# Redesigning a nanobody for an ArsR family regulator, one trial at a time

The target is an ArsR family transcriptional regulator from an Armatimonadota bacterium; the chain shown may be one domain of it. Proteins of this family typically bind DNA and repress genes. The binder is a nanobody, a single antibody domain that usually meets its target through three loops, CDR1, CDR2 and CDR3.

Target sequence: MDDASLLKIAKAIADPTRYALLKAIAQREEISCGQLAELFPIAQATVSHHLSQLVDAGLVQMRKHRQHHYFRLRRETVEQFGQNLMESLGGNKEPVTTP

Starting nanobody: EVQLLESGGGLVQPGGSLRLSCAASGRTFDIAGIGWFRQAPGKGREFVATIYWYTGQAYYGDSVKGRFTISRDNSKNTAYLQMNSLRAEDTAVYYCAALVRKVRDLANPGNYNYWGQGTQVTVSS

Structure prediction before any mutation:
């Protein structure tokens, strides 16, 4: 994962509302925008806007079925972000080993 | 379905504090928010407080603002009502209630889909 992708993910989760939406998505296999909007005291258009940012960052996958859009967490992206963040900041103080 | 179980009620002196808990079980990911209502003898259910589950946005009835704090712990599926500076008029049966969707009028008991059994709070000398 390059630095641009790392920063895009970091920016995407920095918003408290967007992070709360991500957590709600993570609680289940899949959820529509309308269903998600019913859980939050914000307008559905605002939910849709935040979801597009999560999709653009690769944190959420969108699937269209008929006239509805469904969203699910991309768990591999979250795992990769955590690992790459640790590596990027030089948190690796492992003993120096040469193959 | 969602089940709600209140605890923490009891007898306390004026000026004292109590903390109520509302533990949710069942389909808890369907919960949009948890609220508290209270009912004194001969009165209807009065809105106390509600917290939206995922954002933590909290709303309070006018009679308890500044004295009561609602919070939640998503990991334990539990909401809490910290009641400080208790007064005789706070004496009531306290009910927790769950929303499964956002609503315009948080103070309307009819908007809440699930209810606990209630816990008695008595503020007396």
């Amino acid at each position: 994962m390059d630095d641009a992708s790392l920063l895009k993910i970091a920016k995407a989760i920095a918003d408290p509302t967007r992070y709360a939406l991500l957590k709600a998505i993570a609680q289940r296999e899949e959820i529509s925008c309308g269903q998600l909007a019913e859980l939050f005291p914000i307008a559905q258009a605002t939910v849709s806007h935040h979801l597009s940012q999560l999709v653009d960052a690769g944190l959420v996958q969108m699937r269209k079925h008929r006239q509805h859009h469904y969203f699910r967490l991309r768990r591999e992206t979250v795992e990769q972000f955590g690992q790459n963040l640790m590596e990027s900041l030089g948190g690796n103080k492992e003993p120096v080993t040469t193959p | 379905e969602v089940q709600l179980l209140e605890s923490g009620g009891g007898l306390v002196q004026p000026g004292g504090s109590l903390r109520l808990s509302c533990a949710a079980s069942g389909r808890t990911f369907d919960i949009a928010g948890i609220g508290w209502f209270r009912q004194a003898p001969g009165k209807g259910r009065e809105f106390v407080a509600t917290i939206y589950w995922y954002t933590g946005q909290a709303y309070y009835g006018d009679s308890v603002k500044g004295r009561f704090t609602i919070s939640r712990d998503n990991s334990k599926n539990t909401a809490y009502l910290q009641m400080n500076s208790l007064r005789a008029e706070d004496t009531a049966v306290y009910y927790c209630a769950a929303l499964v969707r956002k609503v315009r009028d948080l103070a309307n008991p009819g908007n809440y889909n699930y209810w606990g059994q209630g816990t008695q709070v008595t503020v007396s000398s």

Residue numbers simply count along each chain. Structures and outcomes alike are computed; nothing here has been measured at the bench, and whether any of these designs really binds is unknown.

In the starting model, the nanobody sits over a target helix that includes Ala24 and Gln27, and over the stretch from Glu38 to Ile42. From CDR1, the binder's Phe29 makes a backbone hydrogen bond to target Arg28, while its Ala32 rests on Leu39. From CDR2, Tyr52 covers Pro41, Thr55 touches Phe40, and Tyr54 spreads over Ala24, Gln27, Leu39 and Phe40, with a hydrogen bond to Arg28. From CDR3, Arg101 lies against Glu38. Lys102 pairs backbone to backbone with Glu38, covers Phe40 and Pro41, and sends its side chain to hydrogen-bond with the backbone of Ile42.

Each trial below changes the best design so far, which starts as this one.

## 1. Y59I

Problem: Tyr59 lies late in CDR2, and isoleucine would remove its ring and hydroxyl. Relative to the best design so far, is the Y59I variant a tighter or a looser binder of the target?

Solution: Neither; predicted affinity is about the same, and Tyr59 stays. It only grazes target Pro41, and Ile59 has no steady contact at all. The likely reason for the small effect is that there was little contact to lose.

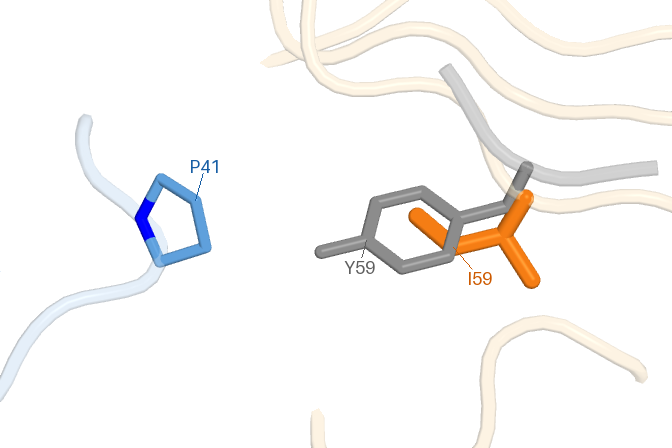
Close-up of Y59I, with the old side chain in gray, the new one in orange and target Pro41 in blue. These views use one predicted model apiece and draw its polar contacts as dashes; the description keeps to bonds found in a majority of the models.

## 2. Y52W

Problem: Tyr52, in CDR2, becomes tryptophan, a larger aromatic residue. Would ordering Y52W give a better binder than the best design so far?

Solution: Yes, a better binder is predicted, and Trp52 is carried forward. Both side chains cover target Pro41, but tryptophan offers a broader nonpolar surface, which may suit proline better. Nearby, the binder's Tyr54 gains contact with Lys23 and gives up Leu39. Framework Arg72 also comes near Lys23, a pairing of like charges that is unlikely to help.

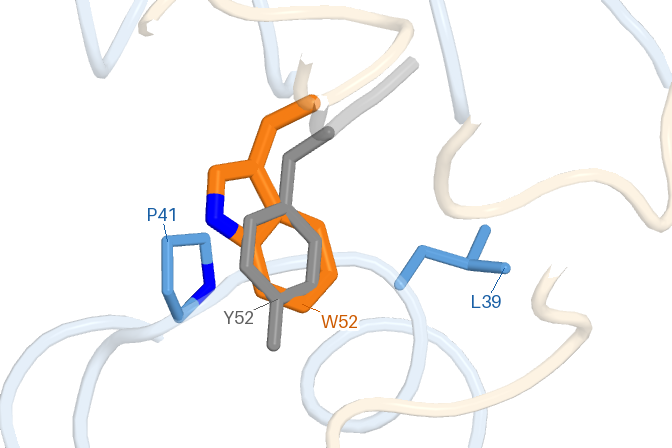
Close-up of Y52W beside target residues Leu39 and Pro41.

## 3. F29Y/A32K/W52I

Problem: Two replacements fall in CDR1, where Phe29 gains a hydroxyl as tyrosine and small Ala32 becomes long, charged lysine. The third turns Trp52 of CDR2 into isoleucine. Does F29Y/A32K/W52I bring about stronger binding than that of the best design so far?

Solution: No, binding is predicted to weaken greatly, and all three are dropped. Before the change, Phe29 held Arg28 by a backbone hydrogen bond and also touched its side chain, Ala32 met Leu39, and Trp52 covered Pro41. The variant's placement is too uncertain to say which contacts survive. A charged lysine facing Leu39 is a plausible problem, but the trial cannot separate the three.

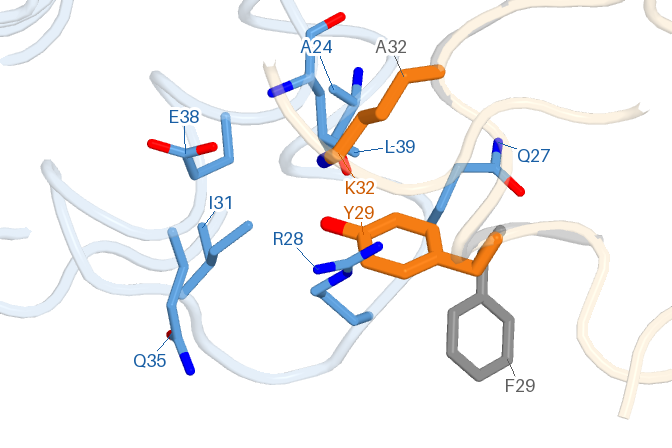
Close-up of A32K and F29Y, laid onto the earlier design's pose, near target residues Arg28, Glu38 and Leu39.

## 4. K102W

Problem: Lys102, in CDR3, trades a flexible, positively charged chain for a bulky aromatic one. Is the K102W variant worth pursuing for binding?

Solution: No, it is predicted to bind much worse, and Lys102 stays. Trp102 keeps the backbone pairing with target Glu38 and covers both Phe40 and Pro41. What disappears is the side-chain hydrogen bond to the backbone of Ile42. Losing that polar link probably costs more than the added nonpolar contact returns.

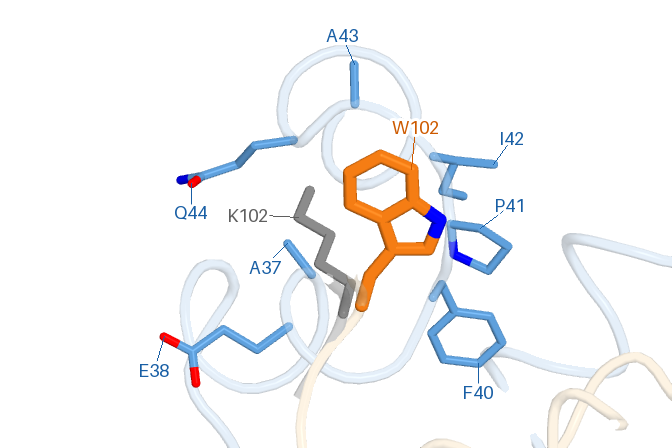
Close-up of K102W among target residues Glu38, Phe40, Pro41 and Ile42.

## 5. Y54Q

Problem: Tyr54, in CDR2, becomes glutamine, which is polar and has no ring. Relative to the best design so far, is the Y54Q variant a tighter or a looser binder of the target?

Solution: Much looser, by prediction, so Tyr54 stays. The tyrosine lies across target residues Ala20, Lys23, Ala24, Gln27 and Phe40; Gln54 keeps only Phe40. Phe29 picks up Gln27, and the like-charge approach of Arg72 to Lys23 disappears, but Lys102 also loses its hold on Phe40. The lost aromatic surface is the likeliest cause.

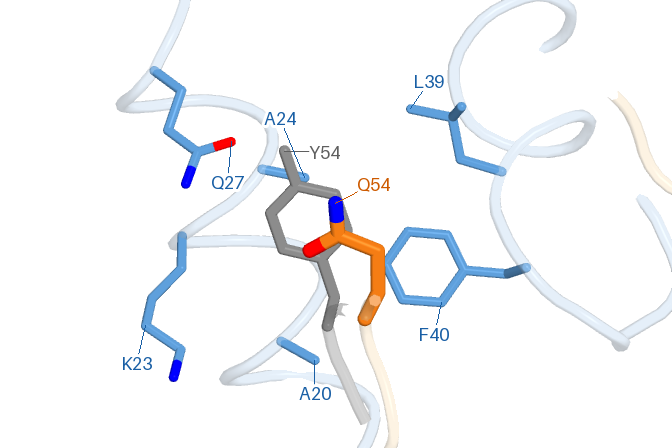
Close-up of Y54Q over target residues Ala20, Lys23, Ala24, Gln27, Leu39 and Phe40.

## 6. T55M

Problem: Thr55, also in CDR2, is short and partly polar; methionine is longer and nonpolar. Would ordering T55M give a better binder than the best design so far?

Solution: Yes, a better binder is predicted, and Met55 joins Trp52 in the best design so far. Thr55 touches only Phe40 on the target, whereas Met55 reaches both Phe40 and Pro41. The longer nonpolar chain probably suits this greasy patch. Framework Asn74 also gains a hydrogen bond to target Lys23.

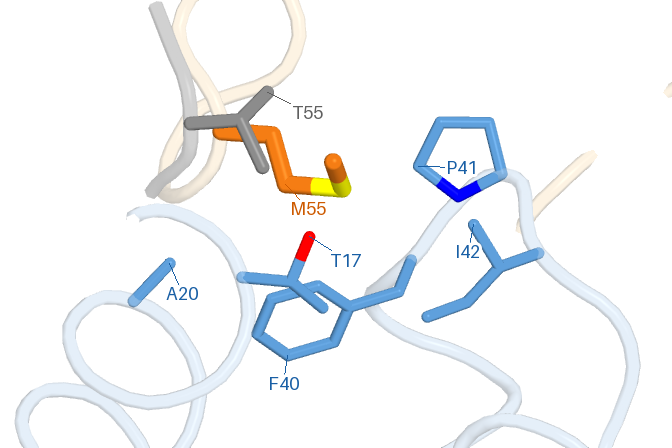
Close-up of T55M near target residues Phe40, Pro41 and Ile42.

## 7. D30E/Y54W/R101T

Problem: In CDR1, Asp30 becomes glutamate, one carbon longer with the same charge. In CDR2, Tyr54 becomes tryptophan. In CDR3, the long, charged Arg101 becomes small, neutral threonine. Does D30E/Y54W/R101T bring about stronger binding than that of the best design so far?

Solution: Yes, stronger binding is predicted, and all three are carried forward. Asp30 had a salt bridge with target Arg28, while Glu30 makes only marginal contact there. Trp54 keeps most of the tyrosine's footprint, covering Lys23, Ala24, Gln27, Leu39 and Phe40 but not Ala20. Thr101 replaces arginine's contact with Glu38 by a hydrogen bond. The gain belongs to the set, since no single replacement was isolated.

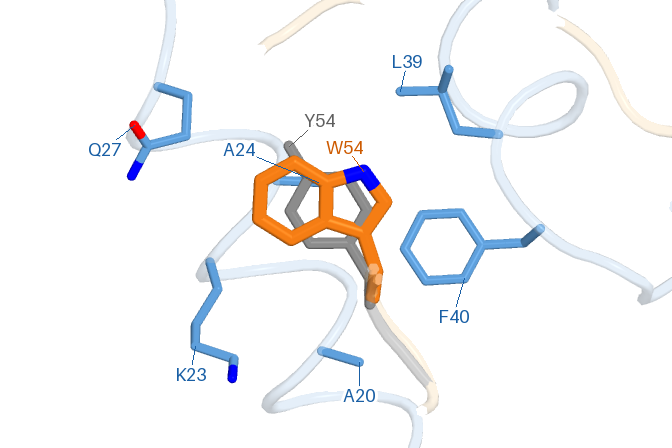
Close-up of Y54W over target residues Lys23, Ala24, Gln27, Leu39 and Phe40.

## 8. A32P

Problem: Ala32 of CDR1 becomes proline, which is still small and nonpolar but stiffens the backbone. Is the A32P variant worth pursuing for binding?

Solution: No, it is predicted to bind worse, and Ala32 stays. Pro32 still rests on target Leu39, so the direct contact does not explain the loss. The changes appear in CDR3: Thr101 loses its hydrogen bond to Glu38, and Lys102 gives up its backbone pairing with Glu38 and its contact with Phe40. New hydrogen bonds from Lys102 to the backbones of Ala37 and Phe40 apparently do not make up for this.

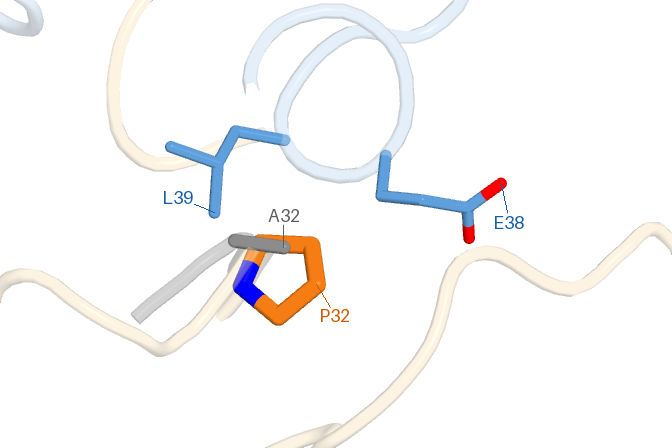
Close-up of A32P beside target residues Glu38 and Leu39.

## 9. W54D

Problem: Trp54 of CDR2 gives way to aspartate, which is short and negatively charged. Relative to the best design so far, is the W54D variant a tighter or a looser binder of the target?

Solution: Much looser, by prediction, and Trp54 stays. The tryptophan covers the target from Lys23 and Gln27 across to Leu39 and Phe40. With Asp54 the model settles on no dependable arrangement. A small charged group probably cannot replace that broad aromatic cover, even with Lys23 nearby.

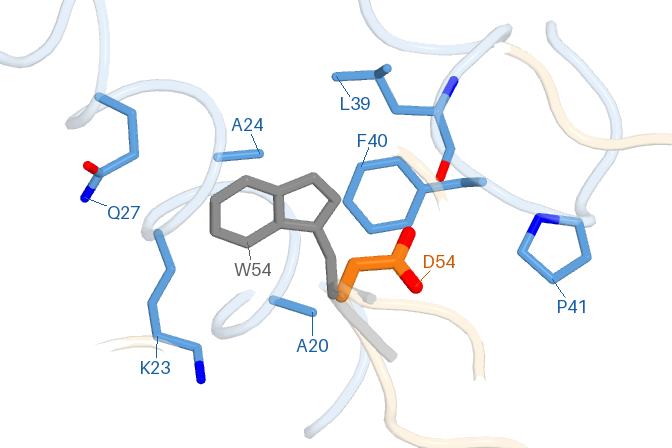
Close-up of W54D, laid onto the earlier design's pose, near target residues Lys23, Gln27, Leu39 and Phe40.

## 10. A32L

Problem: Ala32 of CDR1 becomes leucine, nonpolar like alanine but larger. Would ordering A32L give a better binder than the best design so far?

Solution: No, a much worse binder is predicted, so Ala32 stays. Alanine rests on target Leu39, and leucine might seem a natural partner for it. Instead, the predicted complex loses its definition. The added bulk is the likely trouble, as leucine brings no charge or polarity.

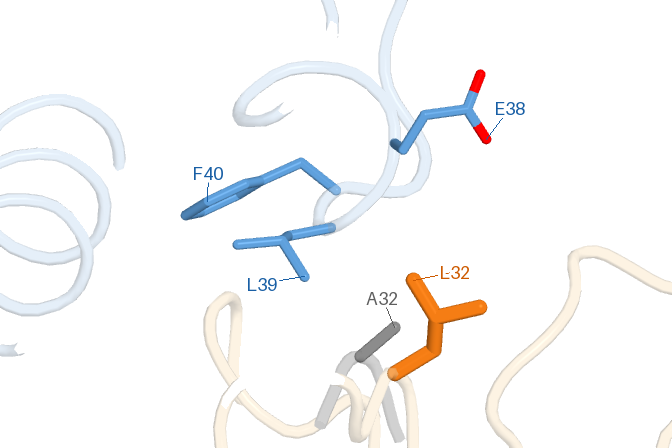
Close-up of A32L near target residues Glu38, Leu39 and Phe40.

## 11. W54N

Problem: Trp54 of CDR2 becomes asparagine, small and polar but uncharged. Does W54N bring about stronger binding than that of the best design so far?

Solution: No, binding is predicted to weaken greatly, and Trp54 stays. Its contacts with Lys23, Ala24, Gln27, Leu39 and Phe40 on the target can no longer be relied on, because the variant's pose is unclear. Asparagine lacks the ring and the reach, which probably matters more here than its lack of charge.

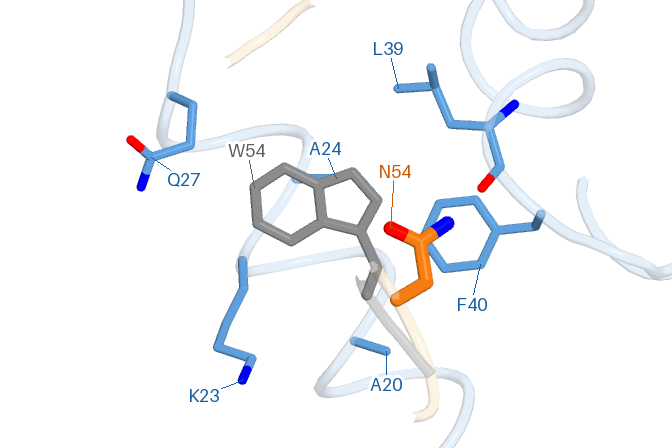
Close-up of W54N, laid onto the earlier design's pose, near target residues Lys23, Ala24, Gln27, Leu39 and Phe40.

## 12. V100N

Problem: Val100, in CDR3, swaps a nonpolar side chain for polar asparagine. Is the V100N variant worth pursuing for binding?

Solution: Not for binding; the prediction is about unchanged, and Val100 stays. Valine sits at the fringe of target residues Glu38 and Leu39, and Asn100 only skims Leu39. Met55 gains contact with Thr17, without a visible benefit. So slight a contact probably leaves little to win or lose.

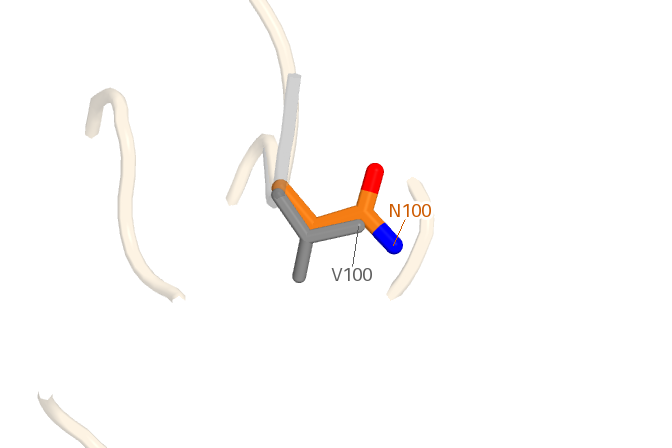
Close-up of V100N, with no target residue close enough to be drawn.

## 13. V100T

Problem: The same CDR3 position now takes threonine, close to valine in size but carrying a hydroxyl. Relative to the best design so far, is the V100T variant a tighter or a looser binder of the target?

Solution: Neither; predicted affinity is about equal, and Val100 stays. Thr100 keeps the same faint contact with target Glu38 and Leu39. Elsewhere, Met55 gains Thr17 while Trp54 loses Leu39. The hydroxyl finds no clear partner on the target, which fits the flat result.

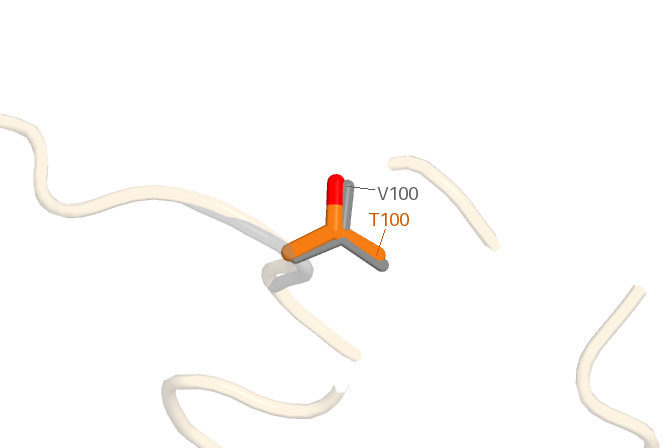
Close-up of V100T, with no target residue close enough to be drawn.

## 14. A32Y/W54E/V100R

Problem: One replacement falls in each loop: Ala32 becomes bulky tyrosine, Trp54 becomes negatively charged glutamate, and Val100 becomes long, positively charged arginine. Would ordering A32Y/W54E/V100R give a better binder than the best design so far?

Solution: No, a much worse binder is predicted, and none is kept. Ala32's contact with target Leu39 and Trp54's broad cover are both put at risk, and the new pose is too doubtful to read. Bulk at 32 and the lost aromatic at 54 are both plausible causes, but they cannot be separated here.

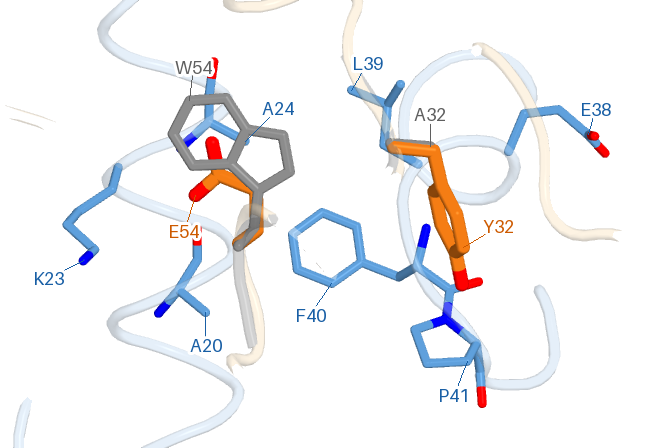
Close-up of W54E and A32Y, laid onto the earlier design's pose, near target residues Lys23, Ala24, Leu39 and Phe40.

## 15. I31T

Problem: Ile31, in CDR1, becomes threonine, which is smaller and more polar. Does I31T bring about stronger binding than that of the best design so far?

Solution: No, binding is predicted to weaken, and Ile31 stays. Both side chains lie at the margin of target Leu39, with no other contact change to point to. The contacts therefore do not explain the loss.

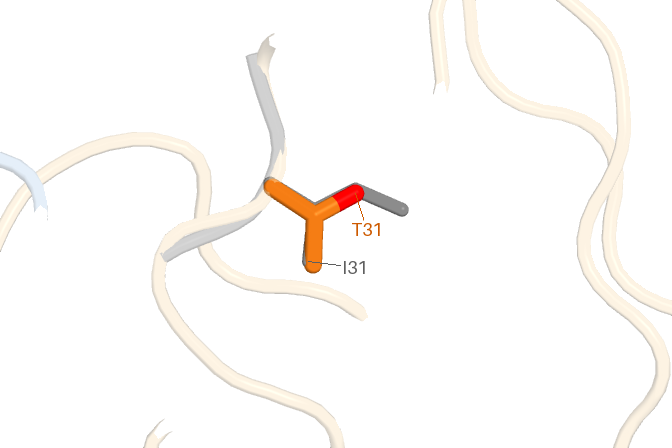
Close-up of I31T, with no target residue close enough to be drawn.

## 16. Q57I/V100M/K102L

Problem: Gln57 of CDR2 becomes isoleucine, while in CDR3 Val100 becomes methionine and Lys102 becomes leucine. All three new side chains are nonpolar. Is the Q57I/V100M/K102L variant worth pursuing for binding?

Solution: No, it is predicted to bind much worse, and all three are dropped. Gln57 and Val100 have only marginal contacts, whereas Lys102 holds target Glu38, Phe40 and the backbone of Ile42. Leucine cannot make lysine's side-chain hydrogen bond, a likely part of the loss. The uncertain pose and the joint change leave each share unknown.

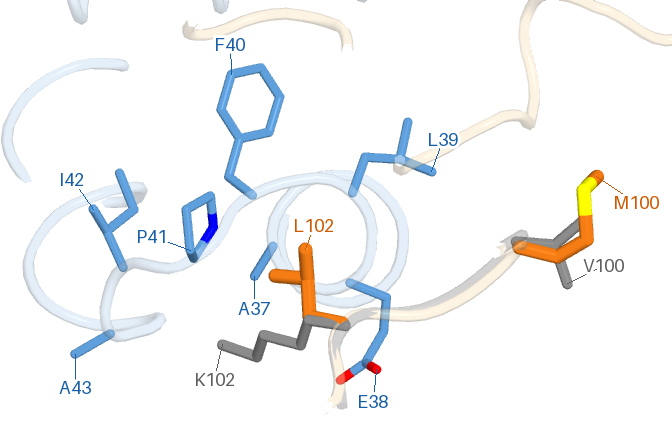
Close-up of K102L and V100M, laid onto the earlier design's pose, near target residues Glu38, Phe40, Pro41 and Ile42.

## 17. K102G

Problem: Lys102 of CDR3 becomes glycine, which has no side chain beyond a hydrogen. Relative to the best design so far, is the K102G variant a tighter or a looser binder of the target?

Solution: Much looser, by prediction, so Lys102 stays. Gly102 keeps the backbone pairing with target Glu38, but the contact with Phe40 and the hydrogen bond to Ile42's backbone are gone. Thr101 also loses its hydrogen bond to Glu38. The backbone pairing alone is apparently not enough.

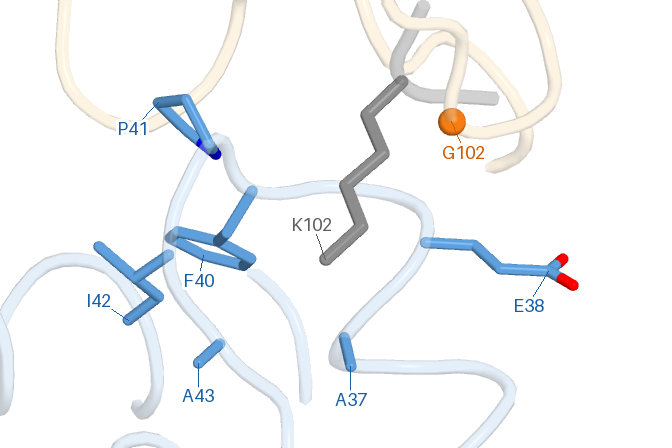
Close-up of K102G among target residues Glu38, Phe40, Pro41 and Ile42.

## The final design and what this target wants

The overall best is the design from trial 7, carrying D30E, Y52W, Y54W, T55M and R101T. It is predicted to bind far better than the start.

Final nanobody: EVQLLESGGGLVQPGGSLRLSCAASGRTFEIAGIGWFRQAPGKGREFVATIWWWMGQAYYGDSVKGRFTISRDNSKNTAYLQMNSLRAEDTAVYYCAALVTKVRDLANPGNYNYWGQGTQVTVSS

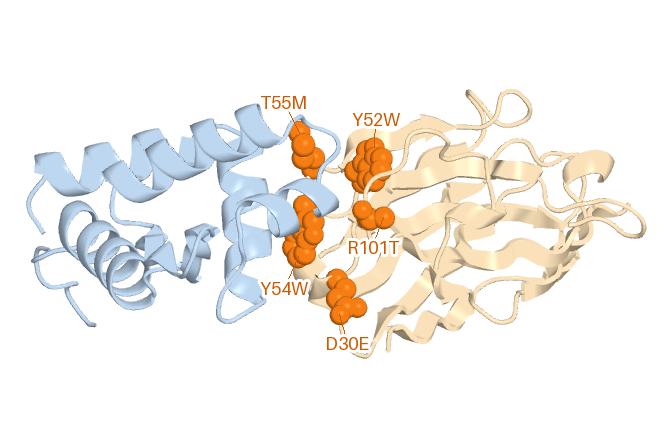
The whole final complex, with the target in pale blue, the binder in pale orange and the side chains that differ from the start as orange spheres.

The predictions favor a binder that lays nonpolar, largely aromatic CDR2 side chains over the target's Leu39, Phe40 and Pro41. Position 54 carries much of this: it wants a large aromatic, and glutamine, aspartate and asparagine each fail badly there. Tryptophan is in the best design, though its edge over tyrosine was never tested alone. Position 52 favors tryptophan over tyrosine against Pro41, and position 55 favors methionine over threonine.

Position 102 wants lysine, which combines nonpolar contact with a hydrogen bond to Ile42's backbone. Tryptophan and glycine both lose that bond and fare much worse. Beside it, threonine at 101 can hydrogen-bond to Glu38, but its own value remains unproven, as does that of glutamate at 30.

Position 32 wants to stay alanine, small against Leu39: proline is worse, leucine much worse, and lysine and tyrosine appear only in failed combinations. Isoleucine at 31 is also worth keeping, for reasons the contacts do not show. Positions 59 and 100 tolerate the single changes tried, so they offer little leverage. Above all, avoid giving up the aromatic at 54 or the lysine at 102.